# Sequence variants of a minibinder against a molybdopterin synthase subunit

The target is the molybdopterin synthase sulfur carrier subunit from Synergistota.

Target sequence: MIKVLFFASIRERTMEKETEVEGAPATMEALLRLLCTRYGPDFEAEVFDGGSLSSRLIILVNGRHIAHTGGPGTPLRDGDTVAVFPLIGGG

Starting binder sequence: SNNLGVKVSAATLVEALEYVEKQLEKMATPKDKKKKKAIKQLRKFRKYLEKKVKKDPKVMATKGEKKEMSRLMKIAFKLI

Co-folded model of the target and the binder:
């Protein structure tokens, strides 16, 4: 079971503050693609840009920014907590 | 790029600030002045928003408050 926390405007795409994912997706990208099937194309457009992880998201695994743990390839384990934030702002 | 136009409640920002503060607190050593300064700024803004949420739990964040949130999160995420 992986717990996923959604913050700020991400909740407008999910309509919930958190969810749990069973089946232990092996990587961050696998988790995010599973969530895209759960929440639909508007969520997918927030997460992926041209097939790559959007630079407009910040993702932490157990409080660590995934840029330091392997980006989309970051391994996930049962009991992990994933936090998803939008990069607020822009122009 | 349109996140400033998206309606978000002040309570939602309080939750995000609190989570990020806790992650920085776990990482900060006594000598980490940058993280300590960021924590102080996040806490000050969270306390400000908490007063608004206490008065009206459903109050929406203003455009200025979303801009301040963006500034603070940018600082914090560089440190996490």
């Amino acid at each position: 079971m992986i717990k996923v926390l959604f913050f700020a405007s991400i909740r407008e795409r999910t309509m919930e503050k958190e969810t749990e994912v069973e089946g232990a997706p092996a990587t961050m990208e696998a988790l995010l693609r599973l969530l895209c099937t759960r929440y639909g194309p508007d969520f997918e457009a927030e997460v992926f840009d041209g097939g790559s992880l959007s630079s407009r998201l910040i993702i932490l695994v157990n409080g660590r920014h995934i840029a330091h743990t392997g980006g989309p390839g970051t391994p996930l384990r049962d009991g992990d907590t994933v936090a998803v934030f939008p990069l607020i702002g822009g122009g | 790029s349109n996140n400033l136009g998206v309606k978000v409640s002040a309570a939602t920002l309080v939750e995000a600030l609190e989570y990020v503060e806790k992650q920085l607190e776990k990482m900060a050593t006594p000598k980490d002045k940058k993280k300590k300064k960021a924590i102080k700024q996040l806490r000050k803004f969270r306390k400000y928003l908490e007063k608004k949420v206490k008065k009206d739990p459903k109050v929406m964040a203003t455009k200025g408050e979303k801009k301040e949130m963006s500034r603070l999160m940018k600082i914090a995420f560089k440190l996490i």

All structures and binding effects are computed rather than measured, and may be in error.

## 1. E15Y

In the starting binder, the first parent sequence, E15 on helix 1 forms salt bridges with target R11 and K17. Relative to this parent, E15Y is predicted to weaken the interaction. The tyrosine rests against target F7 and R11, but this packing probably cannot repay the lost charge pairing.

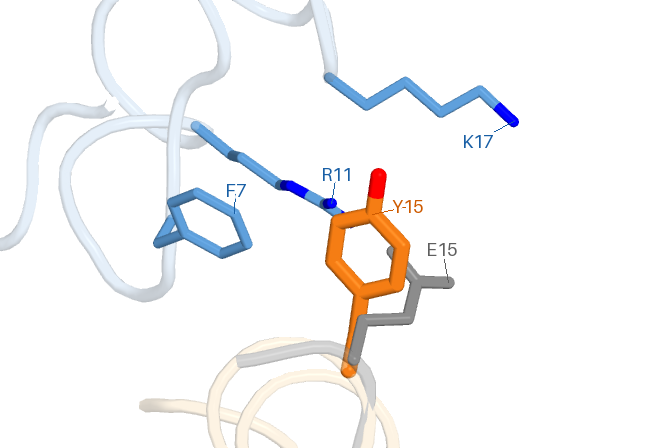
E15Y beside target F7, R11 and K17, with the old side chain gray, the new one orange and target residues blue. Throughout, dashed lines are the polar contacts of just the one model drawn; the discussion ignores those that don't recur across predictions.

## 2. Y19I

Binder Y19, on helix 1, lies across target L5, F7, A83 and F85. Predicted affinity following Y19I falls far below that of the parent sequence. No reliable bound arrangement emerges, suggesting that a short, branched side chain cannot cover this hydrophobic strand surface as the ring does.

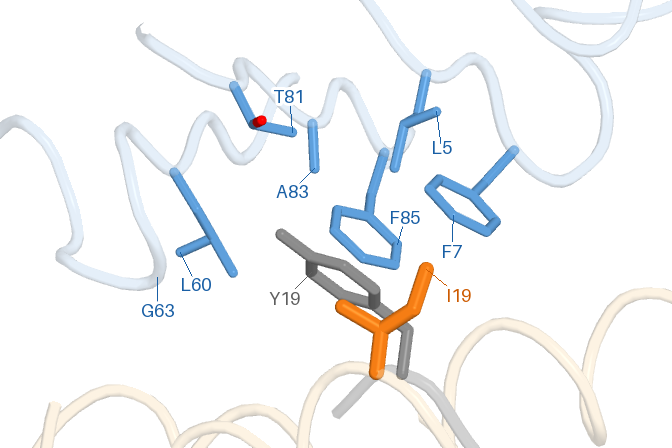
Y19I amid target residues including L5, F7, A83 and F85.

## 3. L4E + F77L

Binder loop residue L4 touches target G89, while F77 on helix 3 meets target I58 and F85. The L4E + F77L design is expected to bind more weakly than the parent sequence. E4 has no lasting partner. L77 keeps target I58, trades F85 for H65 and hydrogen-bonds through its backbone to H68. Reduced nonpolar coverage at either position could be responsible.

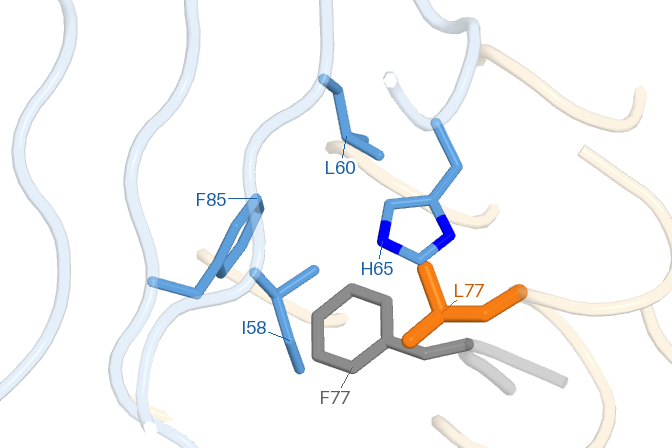
F77L with target I58, L60, H65 and F85.

## 4. S1N + E15Q

The binder's terminal S1 grazes target R56 and G89 to G91, and E15 pairs with target R11 and K17. With S1N + E15Q in place, the modelled binder engages the target less well than the parent sequence. N1 makes no persistent contact, and Q15 offers only a hydrogen bond to target R11. Together with design 1, this points to a role for the negative charge, although S1N may contribute.

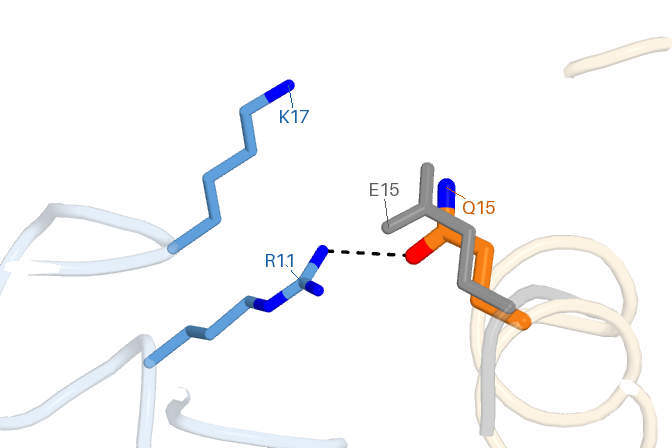
E15Q with target R11 and K17.

## 5. S1T + F77Y

Binder S1 lightly brushes the target's glycine tail, and F77 sits against target I58 and F85. S1T + F77Y is predicted to give a poorer binder than the parent sequence. T1 finds no stable partner, Y77 contacts target I58 and H65, and binder T12 gains a hydrogen bond to the target A8 backbone. A hydroxyl may be unwelcome in the largely nonpolar site around position 77, but the two changes cannot be separated.

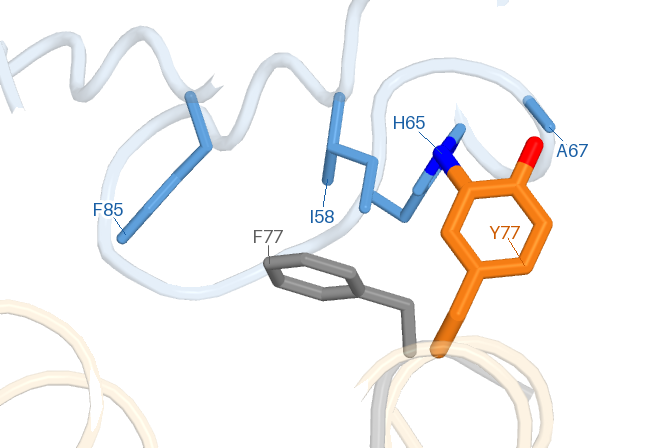
F77Y with target I58, H65, A67 and F85.

## 6. V8E + E15L

Binder loop residue V8 contacts target S9, and E15 bridges to target R11 and K17. Relative to the parent sequence, V8E + E15L makes the computed interaction much weaker. The binder cannot be placed with confidence. Losing the salt bridges plausibly hurts, and the new charge at position 8 may add to the cost.

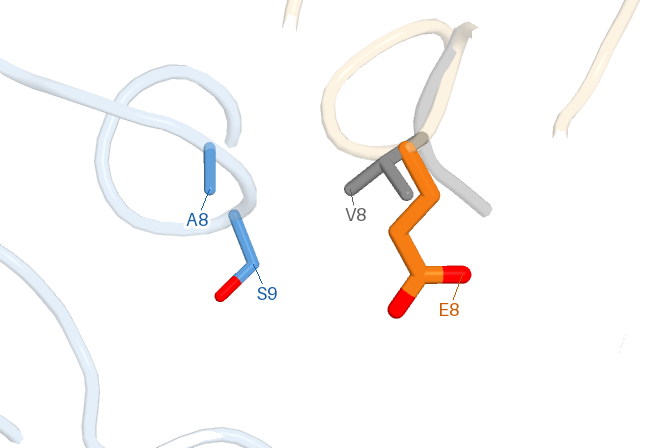
V8E near target A8 and S9, with the variant superimposed on the parent pose.

## 7. A16M + S70G

Binder A16 on helix 1 faces target F7 and F85, while S70 on helix 3 touches target I88 and hydrogen-bonds to its backbone. Predicted affinity increases following A16M + S70G, and this design becomes the parent sequence.

M16 keeps both target phenylalanines and reaches I88, whereas G70 only skims target I88 and G89. Binder E15 gains target F7 but loses K17, and binder M27 and the I80 backbone pick up target R64. Binder V8 and F77 release target S9 and F85, respectively. Methionine may fill hydrophobic space that alanine leaves empty, though neither change is tested alone.

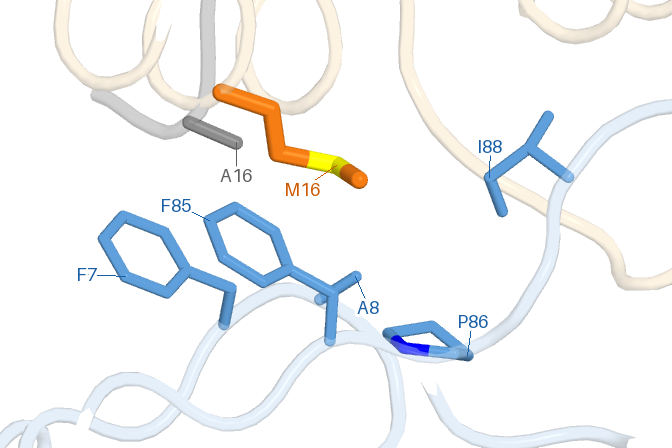
A16M with target F7, A8, F85, P86 and I88.

## 8. Y19A + F77I

In the new parent sequence, Y19 covers target L5, F7, L60, A83 and F85, and F77 meets target I58, L60 and H65. The Y19A + F77I design is expected to bind far more weakly than this parent. It yields no dependable model of the complex. Removal of the Y19 ring could suffice, as in design 2, leaving the effect of F77I unresolved.

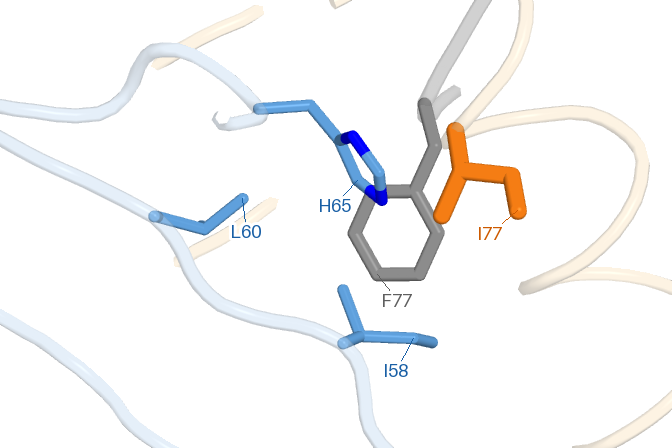
F77I with target I58, L60 and H65.

## 9. V6N

V6, in the binder's N-terminal loop, has no consistent target contact in the parent sequence. With V6N in place, predicted engagement is about the same, and the parent is retained. N6 also lacks a regular partner, which probably explains why a polar side chain is tolerated.

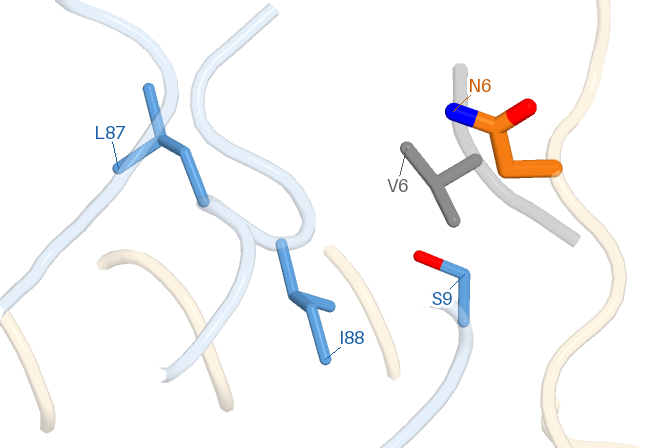
V6N near target S9, L87 and I88.

## 10. I80L

The binder's last residue, I80, leans on target L60, and its backbone hydrogen-bonds to target R64, H68 and the H65 backbone. I80L is predicted to give a far better binder and is carried into the parent sequence. L80 keeps the L60 contact and the H65 bond without adding partners, so the contacts alone do not explain the gain. Leucine branches farther from the backbone and may fit with less strain.

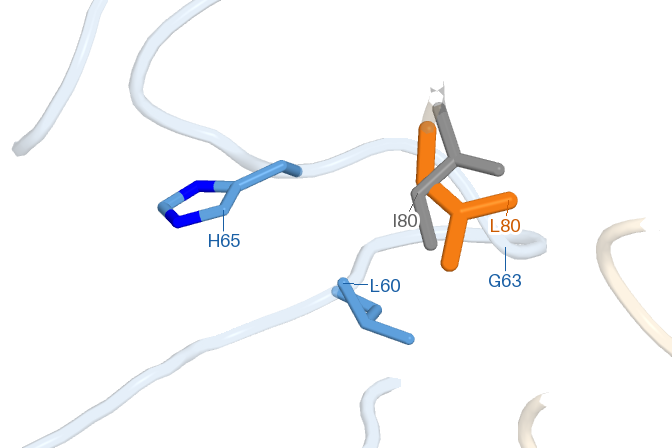
I80L with target L60, G63 and H65.

## 11. Q23D + L80I

Binder Q23 on helix 1 touches target G63, while L80 contacts target L60 and the H65 backbone. Relative to the parent sequence, Q23D + L80I greatly weakens the modelled interaction. D23 still meets G63, and I80 keeps L60 but bonds to target H68 in place of H65. Binder N3 and Y19 gain target R56 and L60, respectively. Reversing the favorable change of design 10 could account for the loss, so the effect of aspartate is uncertain.

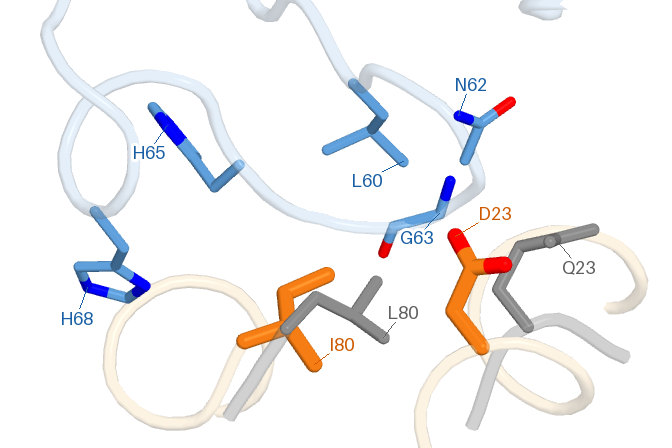
Q23D + L80I with target L60, N62, G63, H65 and H68.

## 12. S1N + M69F

Binder S1 now shares a backbone hydrogen bond with target G91, and M69 on helix 3 lies against target I88. The S1N + M69F design and the parent sequence are expected to bind about equally, and neither change is kept. N1 only grazes target G90, while F69 preserves the I88 contact. Binder M16 gains target A8, and G70 loses a backbone bond to target I88. Either large nonpolar side chain appears acceptable at position 69, unless the changes offset each other.

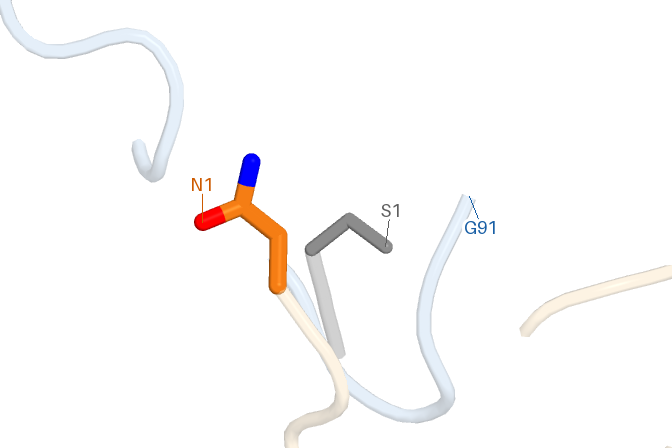
S1N beside target G91.

## 13. S1Y

Here binder S1, bonded backbone to backbone with target G91, is changed alone. With S1Y in place, predicted engagement is worse than for the parent sequence. Y1 holds no lasting contact, although binder N3 gains a hydrogen bond to the target G90 backbone. Design 12 also loses the G91 bond without a net penalty, so the ring's bulk may matter more than that bond.

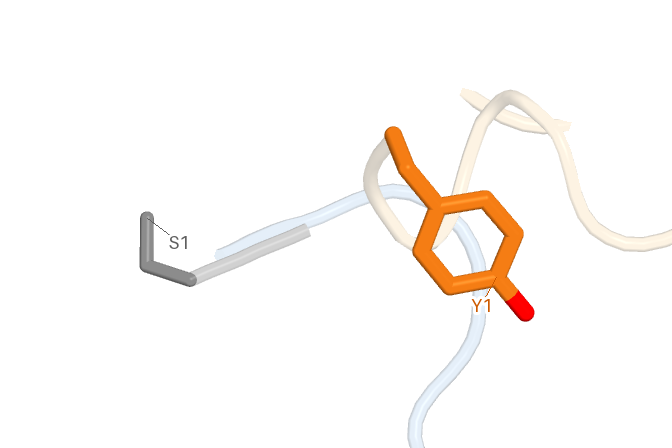
S1Y, with the parent binder superimposed on the new pose and no target residue near enough to draw.

## 14. T12E + F77M

Binder T12 on helix 1 contacts target A8, and F77 rests on target I58, L60 and H65. T12E + F77M is predicted to give a better binder, which becomes the parent sequence. Both new residues keep the same partners, while binder Y19 gains target L60 and M16 loses target I88. Flexible methionine may fit more comfortably, or glutamate may complement the positive charge around target R11. The contacts establish neither explanation.

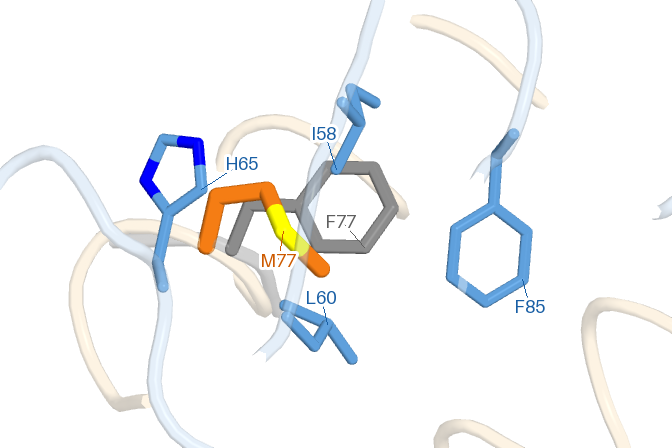
F77M with target I58, L60, H65 and F85.

## 15. M16L + K78L

Binder M16 sits against target F7 and F85, and K78 on helix 3 only just reaches target H68. M16L + K78L leaves the computed interaction about as strong as that of the parent sequence, which is retained. Both leucines keep these contacts, but binder Y19 loses target L60 and F85, and V20 also loses F85. Leucine seems an adequate hydrophobic substitute at position 16, while position 78 appears peripheral.

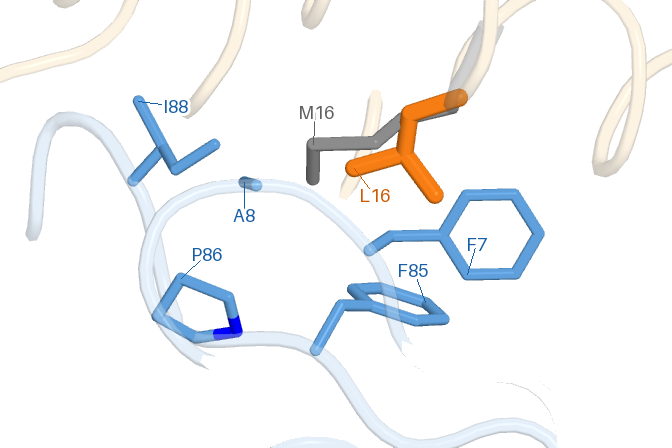
M16L with target F7, A8, F85, P86 and I88.

## 16. K74L + L80W

Binder K74 on helix 3 hydrogen-bonds to the target G91 backbone. L80 touches target L60 and bonds through its backbone to R64 and H65. Following K74L + L80W, predicted affinity decreases sharply, and the parent sequence stands. L74 has no stable partner. W80 spreads over target I58, L60, R64 and H65, with a backbone bond to H68, while binder M77 loses L60. Crowding by tryptophan, loss of the lysine bond or both may be responsible.

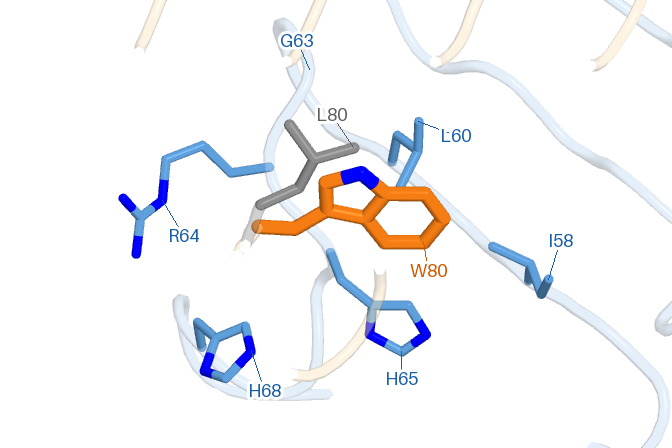
L80W with target I58, L60, G63, R64, H65 and H68.

## Final design and target preferences

Design 14 is the best overall. It carries T12E + A16M + S70G + F77M + I80L, has a confidently modelled interface and is predicted to bind far better than the starting sequence.

Final sequence: SNNLGVKVSAAELVEMLEYVEKQLEKMATPKDKKKKKAIKQLRKFRKYLEKKVKKDPKVMATKGEKKEMGRLMKIAMKLL

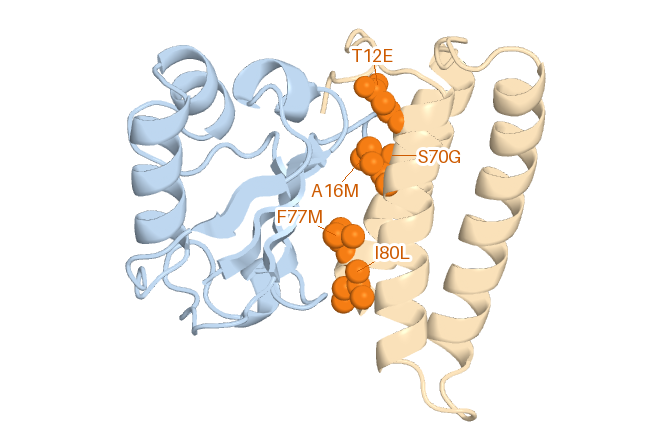
The final complex, with the target pale blue, the binder pale orange and side chains that differ from the start as orange spheres.

On binder helix 1, the predictions favor aromatic Y19 over target L5, F7, L60, A83 and F85, methionine or leucine at position 16 against target F7 and F85, and acidic E15 paired with target R11. At the binder's C-terminus, they favor leucine at position 80 against target L60, the clearest gain from a single change. Nearby M77 covers target I58, L60 and H65, though its benefit is seen only together with E12.

The target's tail, L87 to G91, is held by the binder's N-terminal loop, a large nonpolar residue at position 69, the G70 backbone and K74. Binder positions 6 and 78 appear more permissive.

The predictions disfavor removing the ring at binder position 19, isoleucine at 80 and tyrosine at 1. Every design that removes the charge at 15 also fares worse. Tryptophan at 80, leucine at 74, acidic residues at 4, 8 or 23, and leucine, isoleucine or tyrosine at 77 warrant caution, although each is tested only in combination.